# Nanobody substitutions against a fungal carrier domain

The starting design is a 124-residue nanobody (VHH) that sits against helices and an adjoining loop of its target, the carrier domain of an adenylate-forming reductase from *Aspergillus terreus*.

Target sequence: DSLEEDLKDLIQREIGWKISPSEWLQDSDLFELGMNSLQAIRLHRLLLSSLPVDSRERVGADFVYRSPSVSKLGASLRHLA

Starting design: QVQLVESGGGLVQPGGSLRLSCAASGFDLLIYVMNWVRQPPGKGLEWVSGIAGLISTTTYADSVEGRFTIIRDNDKKMVYLQMTSLKTEDTAVYYCAREIVSYDNPNSPTLAVEGQGTQVTVSS

Predicted starting complex, target first:
């Protein structure tokens, strides 16, 4: 029911990354949990495809690195809306 | 395999209402902007409405704003177009379409029209 839950689901399903429920509850930095650069590129592409065209310029290649947890990603995405 | 199946069209009088459905399979609705486009008789495709994936932002063509509502149900894998105050100008075959983004040029996406469409006829 929230953007953060949708992001968790997408990361697990589309990027193929399994994170335990307790790790999600801690809102941990995704890179500290082991996200590599290929996974960050995939997440960036998924975010681009999910956004209206007017927002895509504001989601540059460094977006995941600047917002490296699920809550920070969600906040950054809501700010674009 | 990606499939989009449109339904819900029909014959309706001016001022009437109709709800179109698009059943999606083979992909996750959250990762695409989904659109409705229409083809009036003897004319090319015309964009109608879109709904963004994760943030659910909706957009509408000027000609339908205030009368049509795009809706997404991720659990049922459905996109709907709720149409009210229908006009004869709304007569068309309606298609749902995925917006396909090239990461090399993300501001020039293409629309993938993949279904057979559903006919809406607005006539007295």
């Amino acid at each position: 029911d929230s953007l953060e839950e949708d992001l968790k689901d997408l990361i697990q399903r589309e990027i193929g990354w399994k994170i335990s429920p307790s790790e999600w509850l801690q809102d941990s930095d995704l890179f500290e949990l082991g996200m590599n650069s290929l996974q960050a590129i995939r997440l960036h592409r998924l975010l681009l495809s999910s956004l209206p065209v007017d927002s895509r310029e504001r989601v540059g290649a460094d977006f995941v690195y600047r917002s490296p947890s699920v809550s920070k990603l969600g906040a950054s995405l809501r700010h674009l809306a | 395999q990606v499939q989009l199946v449109e339904s819900g069209g029909g014959l309706v009088q001016p001022g009437g209402s109709l709800r179109l459905s698009c059943a999606a399979s083979g992909f996750d609705l959250l990762i695409y902007v989904m659109n409705w486009v229409r083809q009036p008789p003897g004319k090319g495709l015309e964009w109608v409405s879109g709904i963004a994936g994760l943030i659910s932002t909706t957009t509408y063509a000027d000609s339908v704003e205030g009368r049509f509502t795009i809706i997404r149900d991720n659990d049922k894998k459905m996109v709907y177009l709720q149409m009210t105050s229908l006009k004869t100008e709304d007569t068309a075959v309606y298609y749902c379409a995925r917006e396909i983004v090239s990461y090399d040029n993300p501001n020039s996406p293409t629309l993938a029209v993949e279904g057979q469409g559903t006919q809406v006829t607005v006539s007295s």

Numbering runs sequentially along each chain, without an antibody scheme. In the binder's first binding loop, CDR1, Leu30 and Ile31 lie against target Leu10. In CDR2, Leu54 and Ile55 cover a leucine-rich patch, while CDR3 reaches target Arg45, Arg56 and Glu57. Backbone hydrogen bonds join binder Val33 and Gly53 to target Ser49 and Ser50, respectively.

All structures and binding outcomes here are computational estimates, and none has been measured. Substitutions are made in the binder, and each design is built on and compared with the running best, initially the starting design.

## 1. A52V

Q: What does A52V, in CDR2, do?

A: The modelled interaction gets much weaker. Binder Ala52 rests against target Pro52, and with valine the model finds no reliable arrangement of the complex. A branched side chain probably needs more room than this spot offers. Alanine stays.

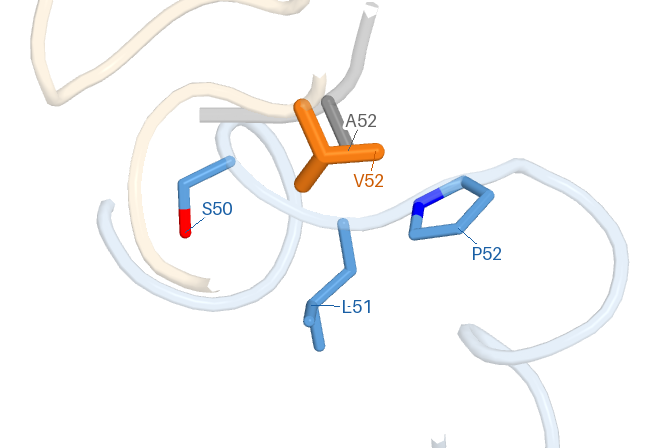
A52V beside target Ser50, Leu51 and Pro52, with the old side chain gray, the new one orange and target residues blue. Here and below, any dashes link polar atoms that lie close in one sampled model; the discussion ignores those that don't recur across predictions.

## 2. D28T, E99L and V101L

Q: How do D28T, E99L and V101L fare together?

A: They give a poorer predicted binder, with no dependable placement, and are dropped. Binder Asp28 and Glu99 form salt bridges with target Arg13 and Arg56, respectively, while binder Val101 touches target Ser49. Neutral replacements cannot keep those bridges, a plausible cost, though no single substitution can be blamed.

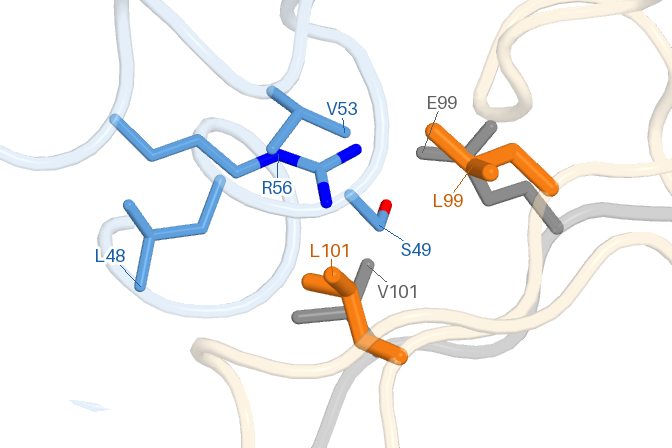
V101L and E99L with target Leu48, Ser49, Val53 and Arg56.

## 3. Y32F

Q: What follows when Y32F removes a hydroxyl from CDR1?

A: Predicted affinity is about the same. Either ring only grazes target Ser49 and Ser50, so the hydroxyl appears to add little. Binder Thr57 also loses contact with target Pro52 at no evident cost. Tyrosine is retained.

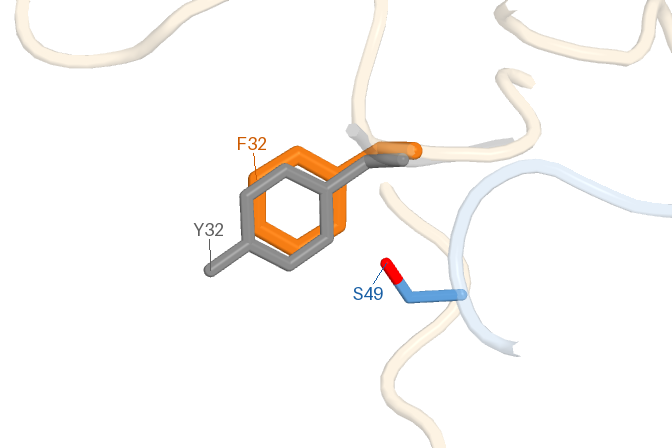
Y32F next to target Ser49.

## 4. L54Y, T57I and N107S

Q: What is the combined effect of L54Y, T57I and N107S?

A: The design is far less likely to bind, by the model, and is set aside. In the running best, binder Leu54 nestles among target Leu3, Asp6, Leu10 and Ser50, binder Thr57 meets target Pro52, and binder Asn107 hydrogen-bonds to target Glu57. Tyrosine may be too bulky for the leucine's site, but the new geometry is uncertain and the effects cannot be separated.

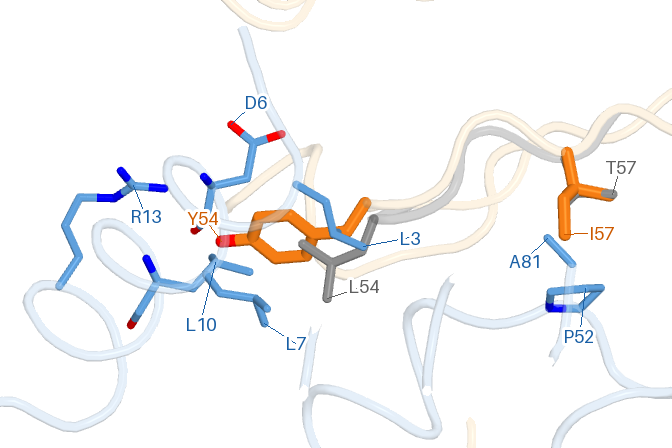
L54Y and T57I laid onto the earlier design's pose, near target Leu3, Asp6, Leu10 and Pro52.

## 5. L54Q

Q: How does L54Q alone compare?

A: It is expected to reduce affinity sharply, and the binder no longer settles convincingly on the target. Glutamine would bring a polar amide to target Leu3 and Leu10, whose side chains offer no hydrogen bonds to replace those it makes with water. That likely explains the loss, and binder Leu54 stays.

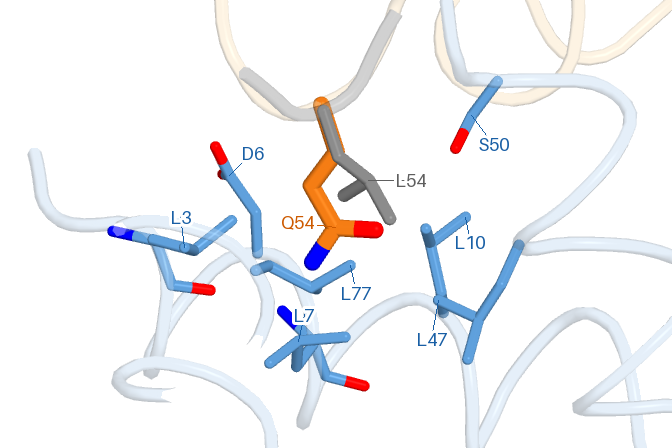
L54Q laid onto the earlier design's pose, among target Leu3, Asp6, Leu7, Leu10 and Ser50.

## 6. I31E, G53N and T57R

Q: What happens with I31E, G53N and T57R?

A: The result is a much poorer predicted binder, whose position is unresolved, and it is not kept. Charges arrive where binder Ile31 meets target Leu10 and Leu46, and where binder Thr57 meets target Pro52. Binder Gly53 gains a side chain where its backbone bonds to target Ser50. Either charge on a nonpolar surface or crowding could be responsible.

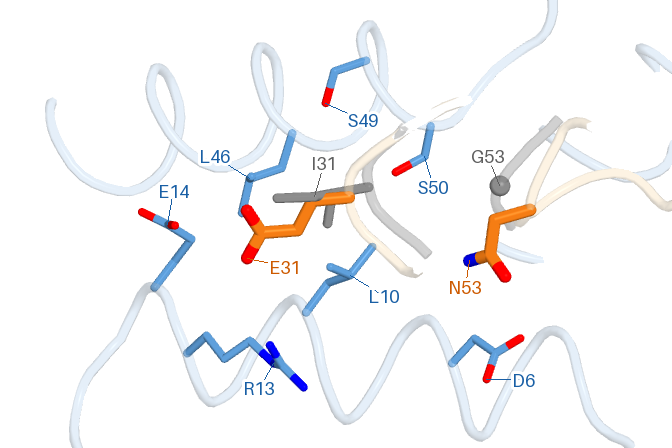
I31E and G53N with target Leu10, Glu14, Leu46, Ser49 and Ser50.

## 7. I31G

Q: What does removing a CDR1 side chain with I31G do?

A: The modelled interaction is essentially unchanged. Glycine gives up the packing against target Leu10 and Leu46, but keeps the backbone hydrogen bond to target Ser49 and adds one to target Ser50. Binder Leu54 also reaches target Leu7. These gains may offset the loss. The running best keeps Ile31.

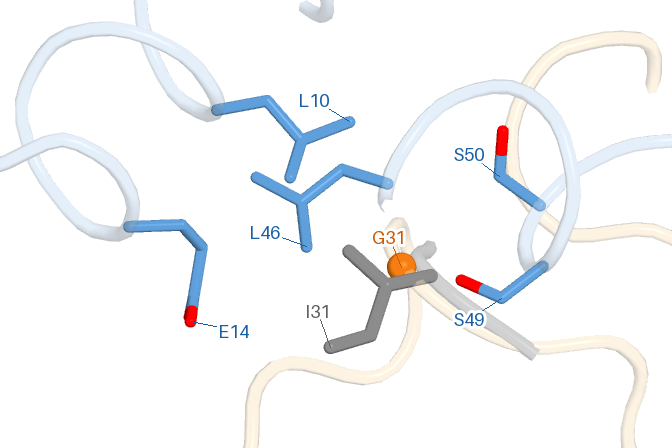
I31G with target Leu10, Leu46, Ser49 and Ser50.

## 8. I31T

Q: How does I31T fare at the same position?

A: It is about as likely to bind, by the model, and is not adopted. Threonine branches as isoleucine does, and preserves both the contacts with target Leu10 and Leu46 and the backbone bond to target Ser49. A small polar group seems acceptable here.

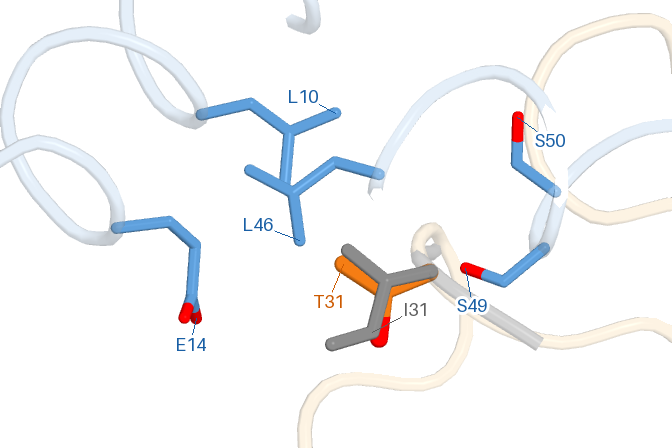
I31T beside target Leu10, Leu46 and Ser49.

## 9. T57S

Q: What comes of T57S, in CDR2?

A: Expected affinity holds roughly steady. Binder Thr57 leans on target Pro52, whereas serine, a methyl group smaller, hardly reaches it. This suggests that the contact is a minor one. Threonine remains.

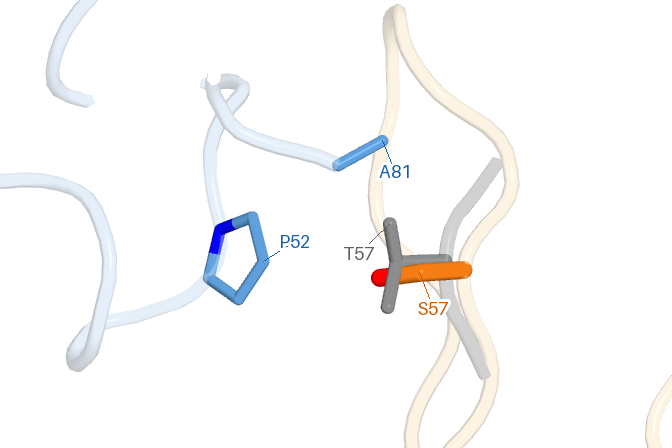
T57S with target Pro52 and Ala81.

## 10. I31L

Q: What happens when I31L moves the side chain's branch point?

A: The design is a comparable predicted binder, and the running best stands. Leucine keeps isoleucine's contacts and also touches target Glu14, while binder Pro106 loses its backbone hydrogen bond to target Arg56. Glycine, threonine and leucine all retain the backbone bond to target Ser49, which may matter more than side-chain shape.

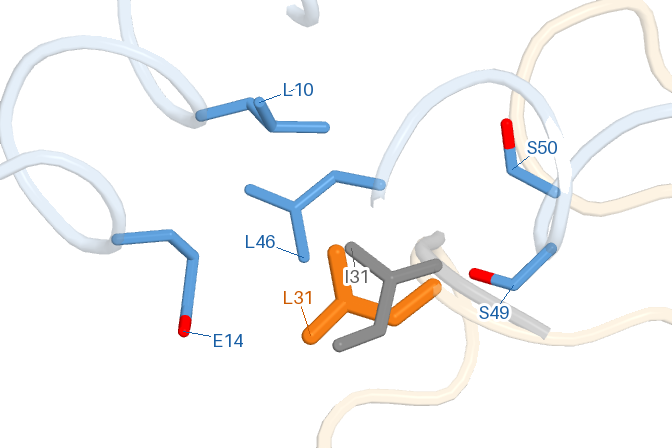
I31L near target Leu10, Glu14, Leu46 and Ser49.

## 11. L54S

Q: What is the effect of L54S?

A: The modelled interaction becomes far weaker, leaving no trustworthy structure of the complex. Serine is too short to replace leucine's contacts with target Leu3 and Leu10. Since the longer glutamine also fares badly, binder position 54 appears to need nonpolar bulk, and it keeps leucine.

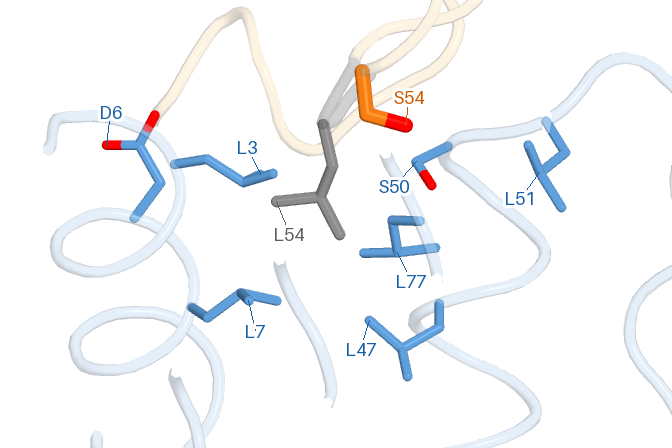
L54S among target Leu3, Asp6, Leu7, Ser50 and Leu51.

## 12. I55L

Q: How does I55L, next door in CDR2, compare?

A: It is expected to enhance affinity, and this design becomes the running best. Both side chains contact target Leu51 and Leu77, but leucine trades target Ala81 for target Leu3. With size and hydrophobicity nearly constant, the gain probably comes from a shape that fits the patch better.

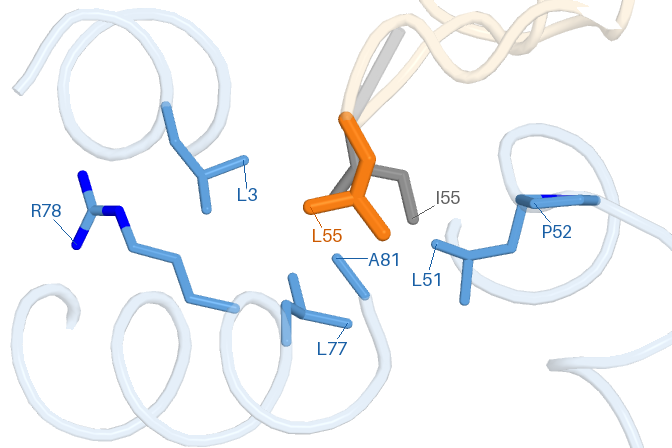
I55L with target Leu3, Leu51, Leu77 and Ala81.

## 13. V101I, Y103N and P109L

Q: What do V101I, Y103N and P109L do in CDR3?

A: They make binding much less likely, by the model, and are discarded. In the running best, binder Tyr103 lies along target Arg45 and Leu48 and hydrogen-bonds to that arginine's backbone. Binder Val101 and Pro109 touch target Ser49 and Val53, respectively. Losing the aromatic ring or proline's rigidity could unsettle the loop, but the variant cannot be placed firmly enough to tell.

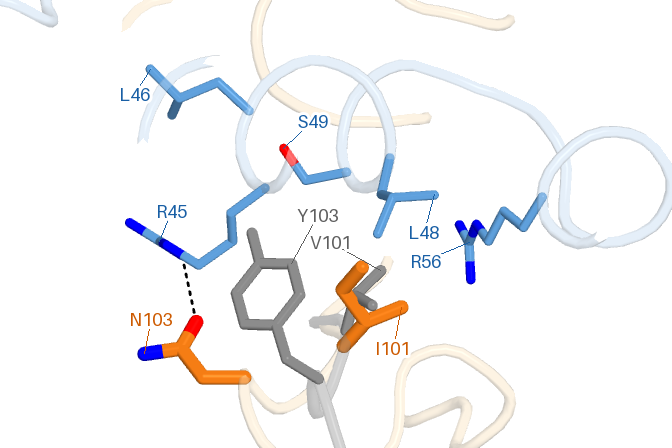
V101I and Y103N with target Arg45, Leu48 and Ser49.

## 14. D28N, I31A and Y32N

Q: What do D28N, I31A and Y32N do in CDR1?

A: They yield a better predicted binder, and all are carried forward. Binder Asp28 pairs with target Arg13 but sits near the like charge of target Glu14; neutral asparagine gives up the bridge and hydrogen-bonds to that glutamate. Binder Ala31 loses target Leu46 but still touches target Glu14 and bonds to target Ser49, while binder Asn32 remains peripheral.

Elsewhere, binder Leu55 loses target Leu77, and binder Tyr103 loses its hydrogen bond. Relief of repulsion may outweigh these losses, but no substitution is isolated, and design 2 also removes this charge, in different company, without a net gain.

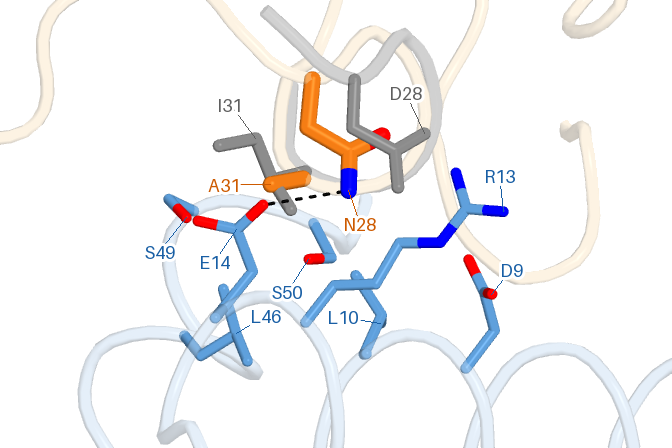
I31A and D28N with target Arg13, Glu14, Leu46 and Ser49.

## 15. A52F

Q: What results from A52F?

A: It is expected to reduce affinity greatly, so alanine stays. Binder Ala52 now touches target Leu51 and Pro52, whereas phenylalanine keeps only the proline. Binder Leu54 loses a backbone hydrogen bond with target Ser50, and binder Thr57 parts from target Pro52. The ring seems to wedge CDR2 away from the target.

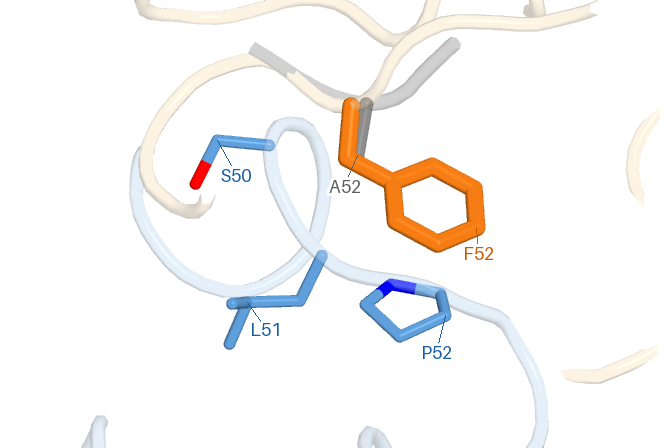
A52F beside target Ser50, Leu51 and Pro52.

## 16. L55G, Y103R and N107G

Q: How do L55G, Y103R and N107G fare together?

A: The modelled interaction gets far weaker, with no credible docked arrangement, and none is kept. The glycines remove the side chains that binder Leu55 lays against target Leu3 and Leu51 and that binder Asn107 offers to target Glu57. They may also loosen both loops. Binder Arg103 would face target Arg45, but each substitution's share is unknown.

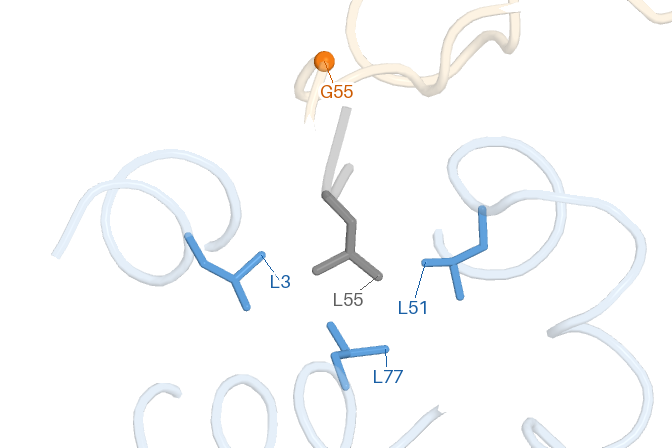
L55G laid onto the earlier design's pose, with target Leu3, Leu51 and Leu77.

## 17. Y103R

Q: What does Y103R do by itself?

A: The design is less likely to bind, by the model, so tyrosine stays. Arginine still touches target Arg45, probably with some repulsion, and no longer reaches target Leu48. Binder Asn107 also stops packing against target Glu57. The decline is smaller than in design 16, suggesting that one or both glycines add to the cost there.

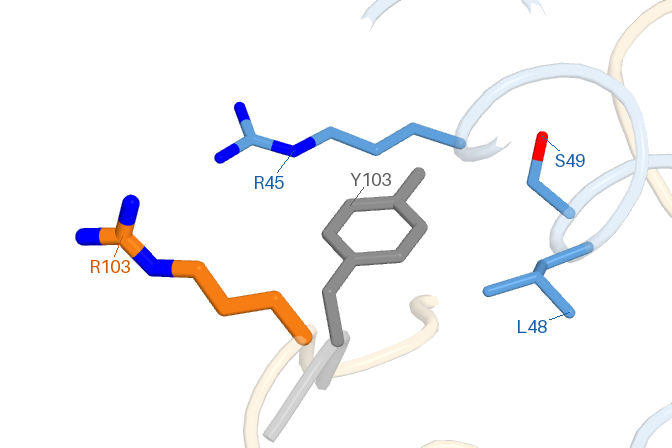
Y103R with target Arg45, Leu48 and Ser49.

## 18. A52S

Q: What results from A52S?

A: The modelled interaction gets stronger, and serine joins the running best. Like alanine, it fits against target Leu51 and Pro52, consistent with a site too tight for valine or phenylalanine. The contacts do not explain the gain, since no new bond appears and binder Asn107 loses its hold on target Glu57.

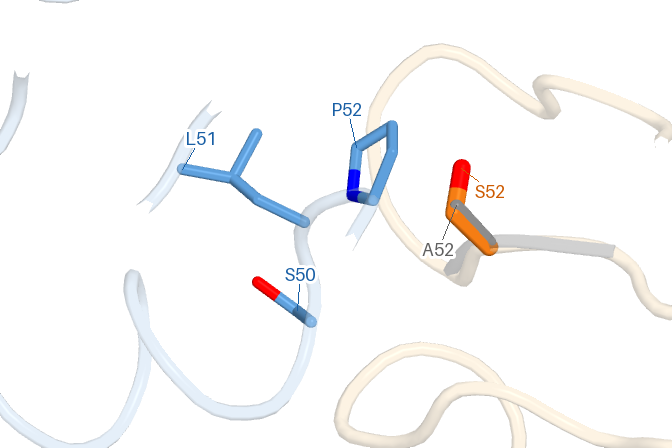
A52S beside target Ser50, Leu51 and Pro52.

## What this target wants from a binder

The overall best is design 18, which carries D28N, I31A, Y32N, A52S and I55L. It is a far better predicted binder than the start, and its interface is modelled with confidence.

Final design: QVQLVESGGGLVQPGGSLRLSCAASGFNLLANVMNWVRQPPGKGLEWVSGISGLLSTTTYADSVEGRFTIIRDNDKKMVYLQMTSLKTEDTAVYYCAREIVSYDNPNSPTLAVEGQGTQVTVSS

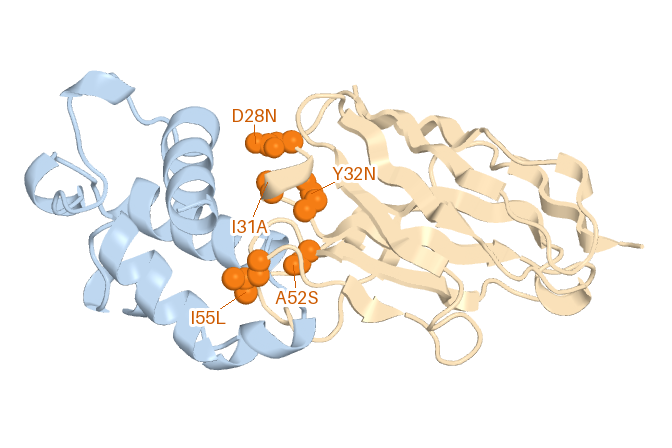
The whole final complex, with the target pale blue, the binder pale orange and side chains that differ from the start as orange spheres.

The predictions favor a close-fitting, hydrophobic CDR2. Binder Leu54 covers the patch around target Leu3, Leu7, Leu10 and Leu51, and leucine suits neighboring position 55 better than isoleucine. Binder position 52 does best with a small residue, especially serine, near the backbone hydrogen bonds to target Ser49 and Ser50.

Around this core, they favor tyrosine over arginine at binder position 103, against target Arg45 and Leu48. They also favor binder Asn28, facing target Glu14, as a set with binder Ala31 and Asn32. Binder Glu99 retains its salt bridge to target Arg56, though it is never tested alone. Binder position 31 accepts varied neutral residues, and positions 32 and 57 tolerate conservative substitutions.

By the model, the things to avoid in the binder are polar residues at 54, branching or bulk at 52, and a positive charge facing target Arg45.